User: The target is the NIPSNAP protein from Microbacteriaceae.

Target sequence: MTERTFQLRHYTTVPEHFDGFVAWWARTLPPLRARHGFAVESAYGIRDRHQFIWVVSHPGDRAAFEAAERRYADAADRAAAFAGIPNWMETMDITFVDAVTTTAQEIDRQEPGEAPQ

Starting minibinder sequence: NFKYIDDEIAEEILARYVEKMRPAISGPPERREEILEELREELGKNGASPEEIAEIVRMVFNEAI

Predicted complex (target, then binder):
Amino acid sequence: MTERTFQLRHYTTVPEHFDGFVAWWARTLPPLRARHGFAVESAYGIRDRHQFIWVVSHPGDRAAFEAAERRYADAADRAAAFAGIPNWMETMDITFVDAVTTTAQEIDRQEPGEAPQ
Amino acid sequence: NFKYIDDEIAEEILARYVEKMRPAISGPPERREEILEELREELGKNGASPEEIAEIVRMVFNEAI
Repeated sequence: MTERTFQLRHYTTVPEHFDGFVAWWARTLPPLRARHGFAVESAYGIRDRHQFIWVVSHPGDRAAFEAAERRYADAADRAAAFAGIPNWMETMDITFVDAVTTTAQEIDRQEPGEAPQ
Repeated sequence: NFKYIDDEIAEEILARYVEKMRPAISGPPERREEILEELREELGKNGASPEEIAEIVRMVFNEAI
């Protein structure tokens, strides 16, 4: 099964918290999400606006993603990682997105020993 | 500790809205805004200052990171 569900996360931090949030996120979230079957696809900081944008995915459809997210939300390792963190966020915008395959990505997938399609 | 809203009332309201937000966090933005509006109104009715309301909203967001 090759289906994956992708979720875009767009945060604005309290300005004074931006650098601390990015540092905490970078060392904490990717391994934590990976232990729960998620992959961190991309992450970007917009320092001048104190914004952080990242994409997370999970195998399966949206229902599978949401079930995994519910289990993750209740997990003890998540609770431990989140213990004592500052109240970073002023806003959060979270939405499911569809991956778009580019021509460059099609070529890369086909080059390692595959016939052209 | 909050200066204006009673701490126990604030904690009860926070707990309810954290749970209300969980199924809405990845859904339509309009539903999330509706929940936040309800939260702000309930906090205001219970004596929270604008600064206290902002802090409690941030605590709700922290649960969804």

All structures and binding outcomes discussed here are computed, not measured. In the first trial, what does the binder substitution F61I do?

Reply: F61I is predicted to diminish binding. In the binder's third helix, F61 lies against the target's M89, E90, T91 and M92, a stretch that runs from a loop into a strand. Isoleucine no longer reaches E90, and the binder's E55 loses its hydrogen bond to target N87. A broad ring probably covers this surface better than a compact, branched side chain. The starting design remains the current lead.

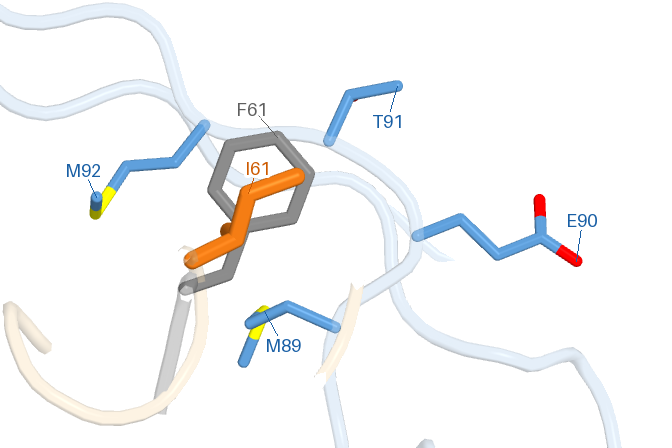
F61I beside target M89, E90, T91 and M92, with the old side chain gray, the new one orange and target residues blue. Only one of the repeated predictions is pictured each time, with dashes for its possible hydrogen bonds; a bond that most other predictions lack is treated as absent in the text.

User: What about M59T, in the same helix?

Reply: It ranks far lower. The binder's M59 only grazes target N87, and the threonine variant cannot be placed reliably on the target, so contacts don't explain the drop. Methionine may help support the binder's own helix, a shape that threonine favors less.

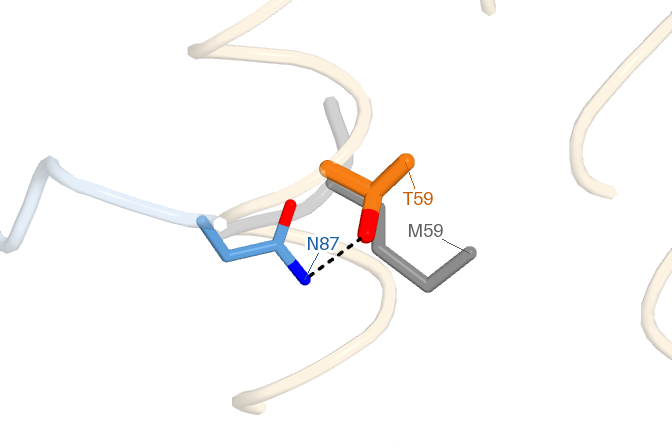
M59T shown with target N87.

User: How does F61A fare?

Reply: F61A ranks lower than the current lead. Alanine gives up the ring's contact with target M89 through M92, keeping only a faint touch on M92. Elsewhere, the binder's R32 loses its salt bridge to target D93, although its E63 gains one with target R78. A methyl group seems too small for this surface.

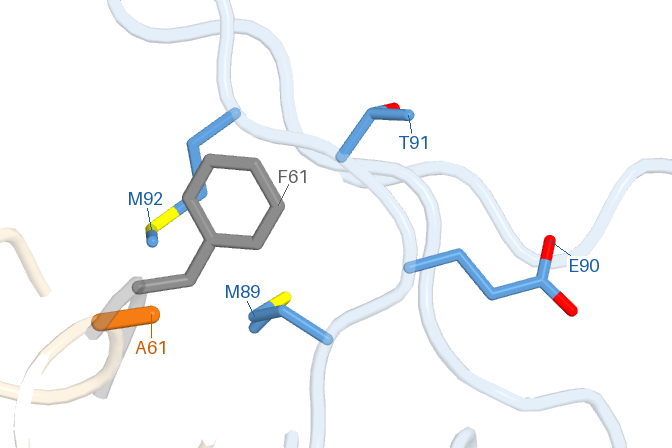
F61A with target M89, E90, T91 and M92.

User: And I65L, at the binder's C-terminus?

Reply: Predicted binding is essentially unchanged, and isoleucine stays. I65 nestles among the target's W24, F82, W88 and M89. Leucine keeps W24, F82 and M89 while trading W88 for Y11 and M92, which suggests that this largely aromatic pocket accepts either shape of a similarly sized hydrophobic residue.

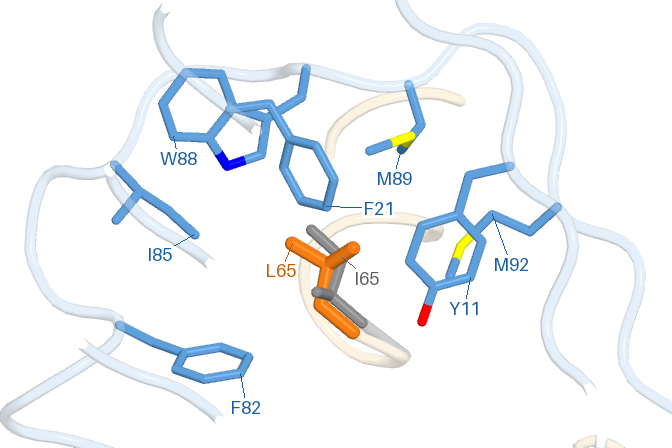
I65L among target residues including Y11, F82, W88, M89 and M92.

User: What happens with M59G?

Reply: This substitution is expected to diminish binding. Glycine, like methionine, hardly meets target N87, but the binder's N62 loses its hydrogen bond to the backbone of target W88, and its I65 slips off target W88 and M89. Glycine's flexibility may loosen the helix that positions those residues.

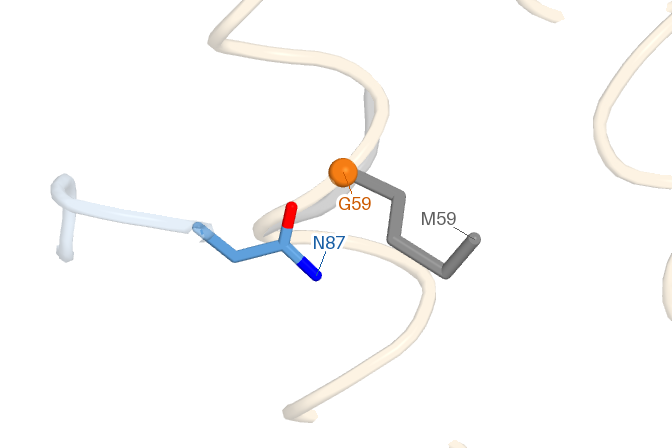
M59G next to target N87.

User: What does F61Y do?

Reply: F61Y is predicted to boost binding, and it becomes the current lead. Tyrosine covers target M89 through M92 just as phenylalanine does. The binder's S26 gains contact with target I94 and its I65 with target F21, while its R32 loses a hydrogen bond to the I94 backbone. The added hydroxyl makes no modelled hydrogen bond to the target, so the benefit may come from small shifts in fit.

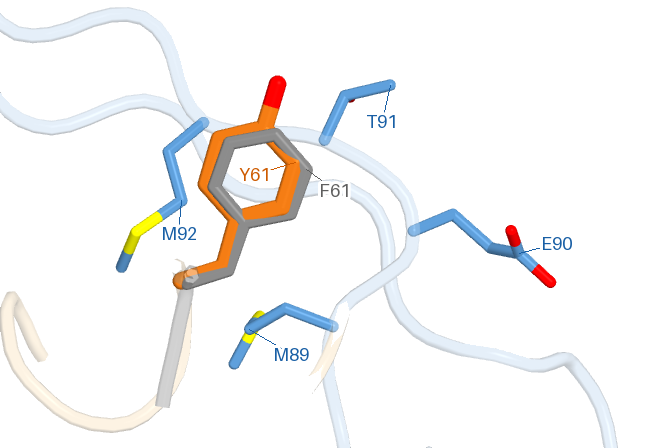
F61Y alongside target M89, E90, T91 and M92.

User: How does N62S compare with that design?

Reply: It ranks lower, so asparagine stays. In the binder's third helix, N62 rests against target N87 and hydrogen-bonds to it and to the backbone of P86 and W88. Serine keeps only the N87 hydrogen bond, apparently being too short to engage the rest of that loop in this design.

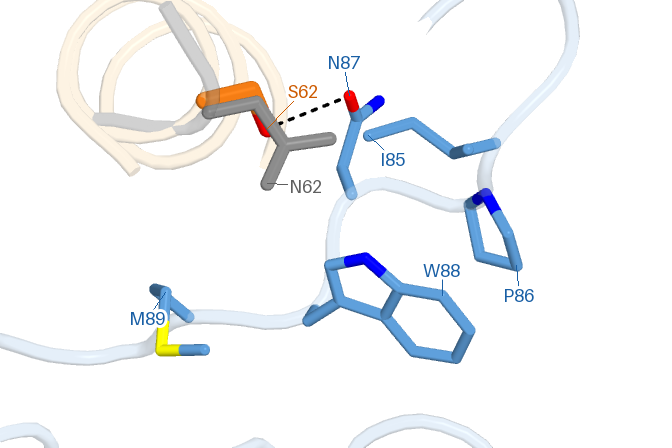
N62S with target I85 through M89.

User: What is the prediction for I65A?

Reply: Binding is predicted to diminish sharply. In the current lead, I65 contacts target F21, W24, F82, W88, M89 and M92. Alanine leaves all of these, instead touching target Y11 and hydrogen-bonding through its backbone to R9 and Y11. The binder's S26 also gains hydrogen bonds, but polar additions seem a poor exchange for a filled hydrophobic pocket.

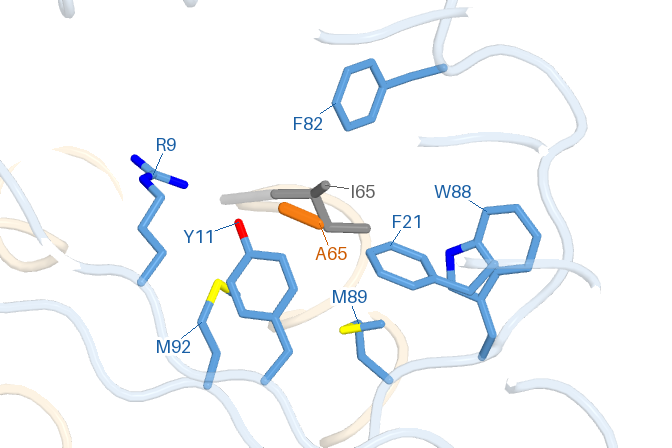
I65A among target residues including R9, Y11, F21, F82 and W88.

User: And its neighbor, with A64F?

Reply: A64F ranks higher and joins F61Y in the current lead. At the end of the third helix, this position keeps its backbone hydrogen bond to target R9 but loses alanine's contact with M92. In the binder's first helix, E19 gains a salt bridge to target R70, while R22 leaves target D74 to lie against R70 despite their like charges. The ring has no clear new partner, so its own contacts don't explain the gain; it may change how the binder sits.

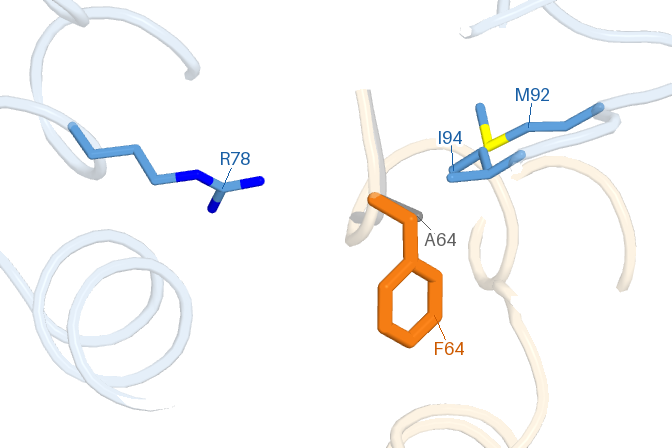
A64F with target R78, M92 and I94.

User: What does reversing a charge with R32E do?

Reply: The ranking hardly moves, and the substitution is not kept. From the binder's second helix, R32 lies against target D93 and forms a salt bridge with it. Glutamate loses both interactions and merely brushes target M92. That bridge appears to contribute little, as is common when water competes for the charges.

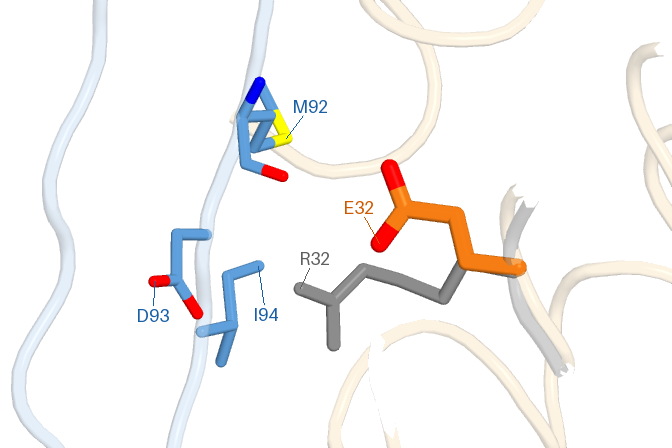
R32E near target M92, D93 and I94.

User: And an uncharged residue there, R32M?

Reply: R32M also ranks level with the current lead, which keeps arginine. Methionine gives up target D93 and only skims M92, while the binder's N62 picks up contact with target I85. Positive, negative and neutral side chains thus fare alike at position 32.

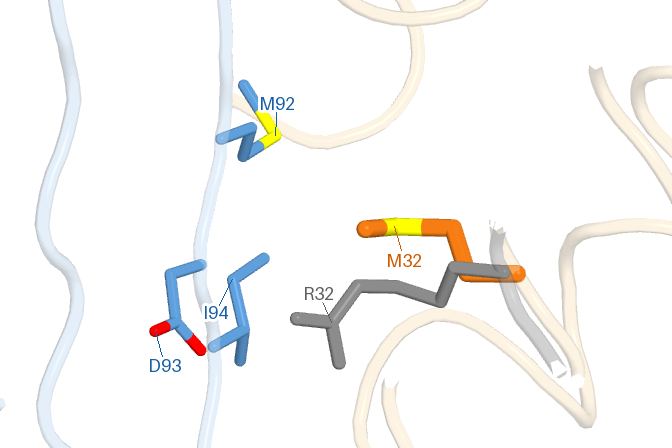
R32M near target M92, D93 and I94.

User: How does E63Q turn out?

Reply: It leaves predicted binding about where it was, so glutamate stays. Both residues hydrogen-bond to target R78 through the backbone of the binder's third helix. That bond does not need a charged side chain, which probably explains the tolerance.

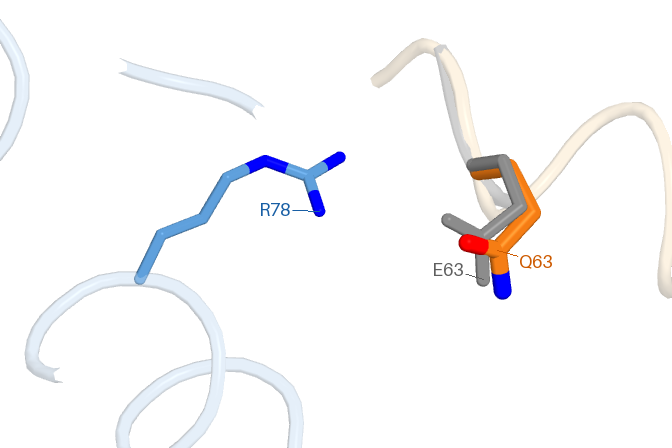
E63Q beside target R78.

User: What about R58K?

Reply: Lysine ranks about the same and is not adopted. R58, in the binder's third helix, lies along target V14, N87 and M89 and forms a salt bridge with E90. Lysine retains V14 and N87 but loses M89 and the bridge. A long side chain resting on these target loops may matter more than the charge pair.

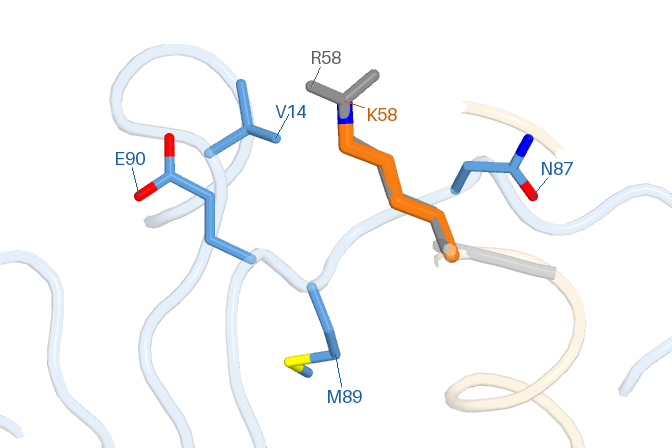
R58K with target V14, N87, M89 and E90.

User: What does F64K do?

Reply: A large drop in binding is predicted. Lysine keeps the backbone hydrogen bond to target R9 and even adds contact with M92, but the binder's E19 and R22 lose their salt bridge and packing with target R70. This may undo the seating that came with phenylalanine. A positive charge near target R9 and R78 could also be unfavorable.

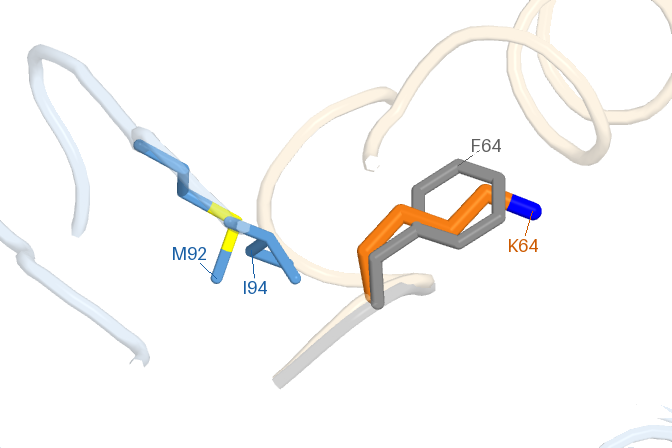
F64K beside target M92 and I94.

User: How does N62S fare in the design carrying F64?

Reply: Here N62S is predicted to boost binding, and it enters the current lead. Serine keeps the hydrogen bond to target N87 and loses the one to the P86 backbone. Its own backbone now bonds to target R78, and the backbone of the binder's I65 bonds to target Y72 and R78. Asparagine already lacks its W88 bond and N87 packing in this background, so serine may sacrifice less than before while letting the C-terminus settle differently.

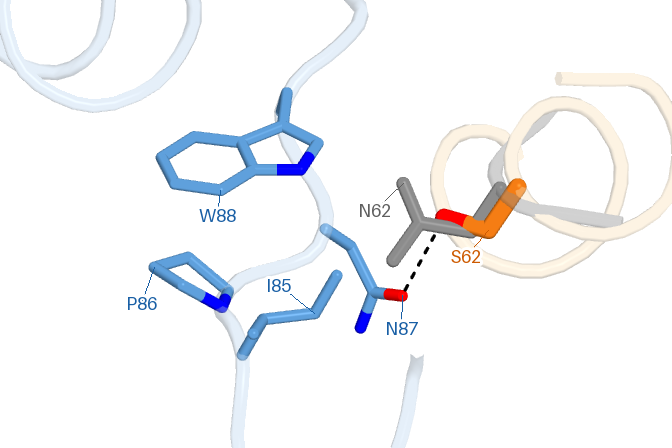
N62S with target I85, P86, N87 and W88.

User: And M59T in this background?

Reply: It ranks lower, though less dramatically than in the starting design. Both methionine and threonine make only glancing contact with target N87, so the interface offers no explanation. Threonine and glycine both form helices less readily than methionine, and a structural role would fit every trial at this position.

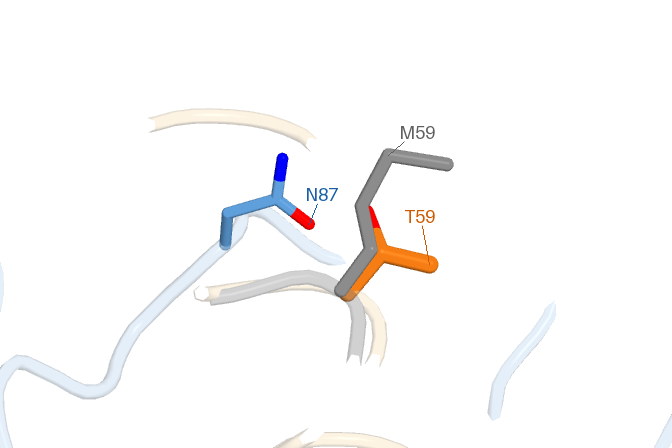
M59T beside target N87.

User: What happens with R58T?

Reply: R58T is expected to diminish binding greatly. Threonine loses arginine's packing against target V14 and N87 and its salt bridge to E90, scarcely reaching N87 and M89. The binder's E55 also loses its hydrogen bond to N87. Since lysine does without the bridge, lost reach is a likelier cause, though positive charge and helix preference may contribute.

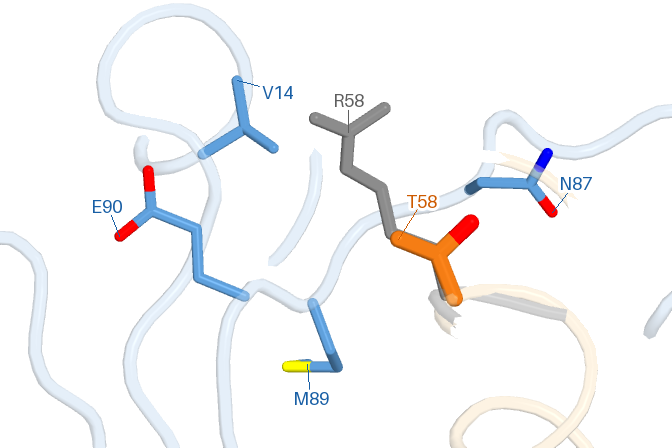
R58T with target V14, N87, M89 and E90.

User: What does going back to phenylalanine with Y61F do?

Reply: It makes no appreciable difference to the ranking, and tyrosine stays. Either ring covers target M89 through M92, and with phenylalanine the binder's R58 gains contact with M89. Tyrosine's earlier advantage seems to depend on the surrounding design.

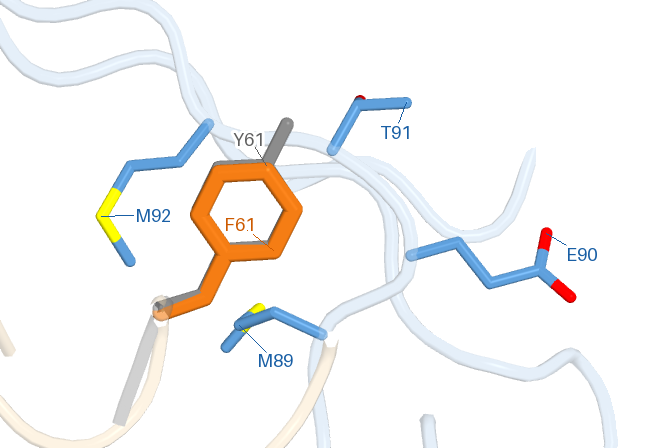
Y61F alongside target M89, E90, T91 and M92.

User: And Y61L?

Reply: Leucine ranks lower and is not kept. It holds target M89, T91 and M92 but misses E90, as isoleucine does. The binder also loses the R58 salt bridge to target E90 and the backbone hydrogen bonds from S62 to target R78 and from I65 to target Y72. Hydrophobicity alone apparently cannot replace the span of a ring.

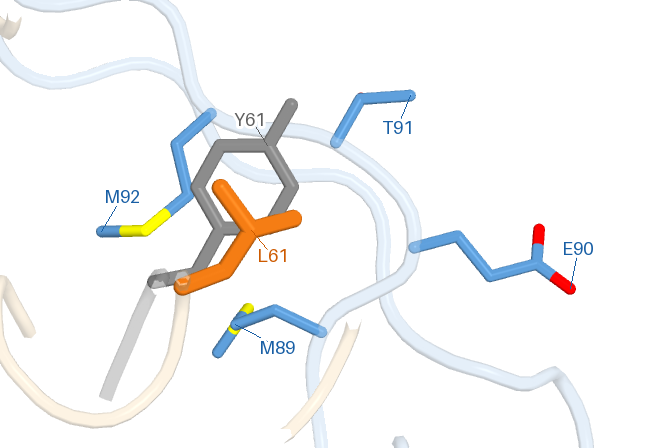
Y61L with target M89, E90, T91 and M92.

User: Which design is best overall?

Reply: The design carrying F61Y, N62S and A64F. It ranks far higher than the start, and its interface is predicted with confidence.

Its sequence is: NFKYIDDEIAEEILARYVEKMRPAISGPPERREEILEELREELGKNGASPEEIAEIVRMVYSEFI

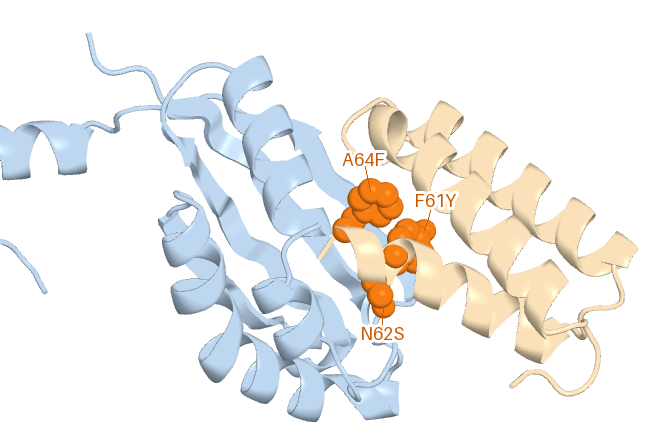
The final complex, with the target pale blue, the binder pale orange and side chains that differ from the start as orange spheres.

User: What does this target want from a binder?

Reply: The predictions favor an interface carried by the binder's third helix and C-terminus. Position 61 does best with an aromatic ring across target M89 through M92. Position 65 needs a bulky hydrophobic residue, isoleucine or leucine, against target W24, F82 and M89. At 58, a long, positive side chain, arginine or lysine, reaches target V14 and N87.

Phenylalanine is the best residue tried at 64, possibly through an indirect effect on fit. Serine at 62 is favored with F64 present, whereas asparagine does better with A64. The binder's backbone in this region supplies hydrogen bonds to target R9, Y72 and R78, while the charges at binder positions 32 and 63 appear dispensable.

The predictions argue against small or aliphatic residues at 61, alanine at 65, lysine at 64 and threonine at 58. They also favor keeping methionine over threonine or glycine at 59, even though that position hardly meets the target.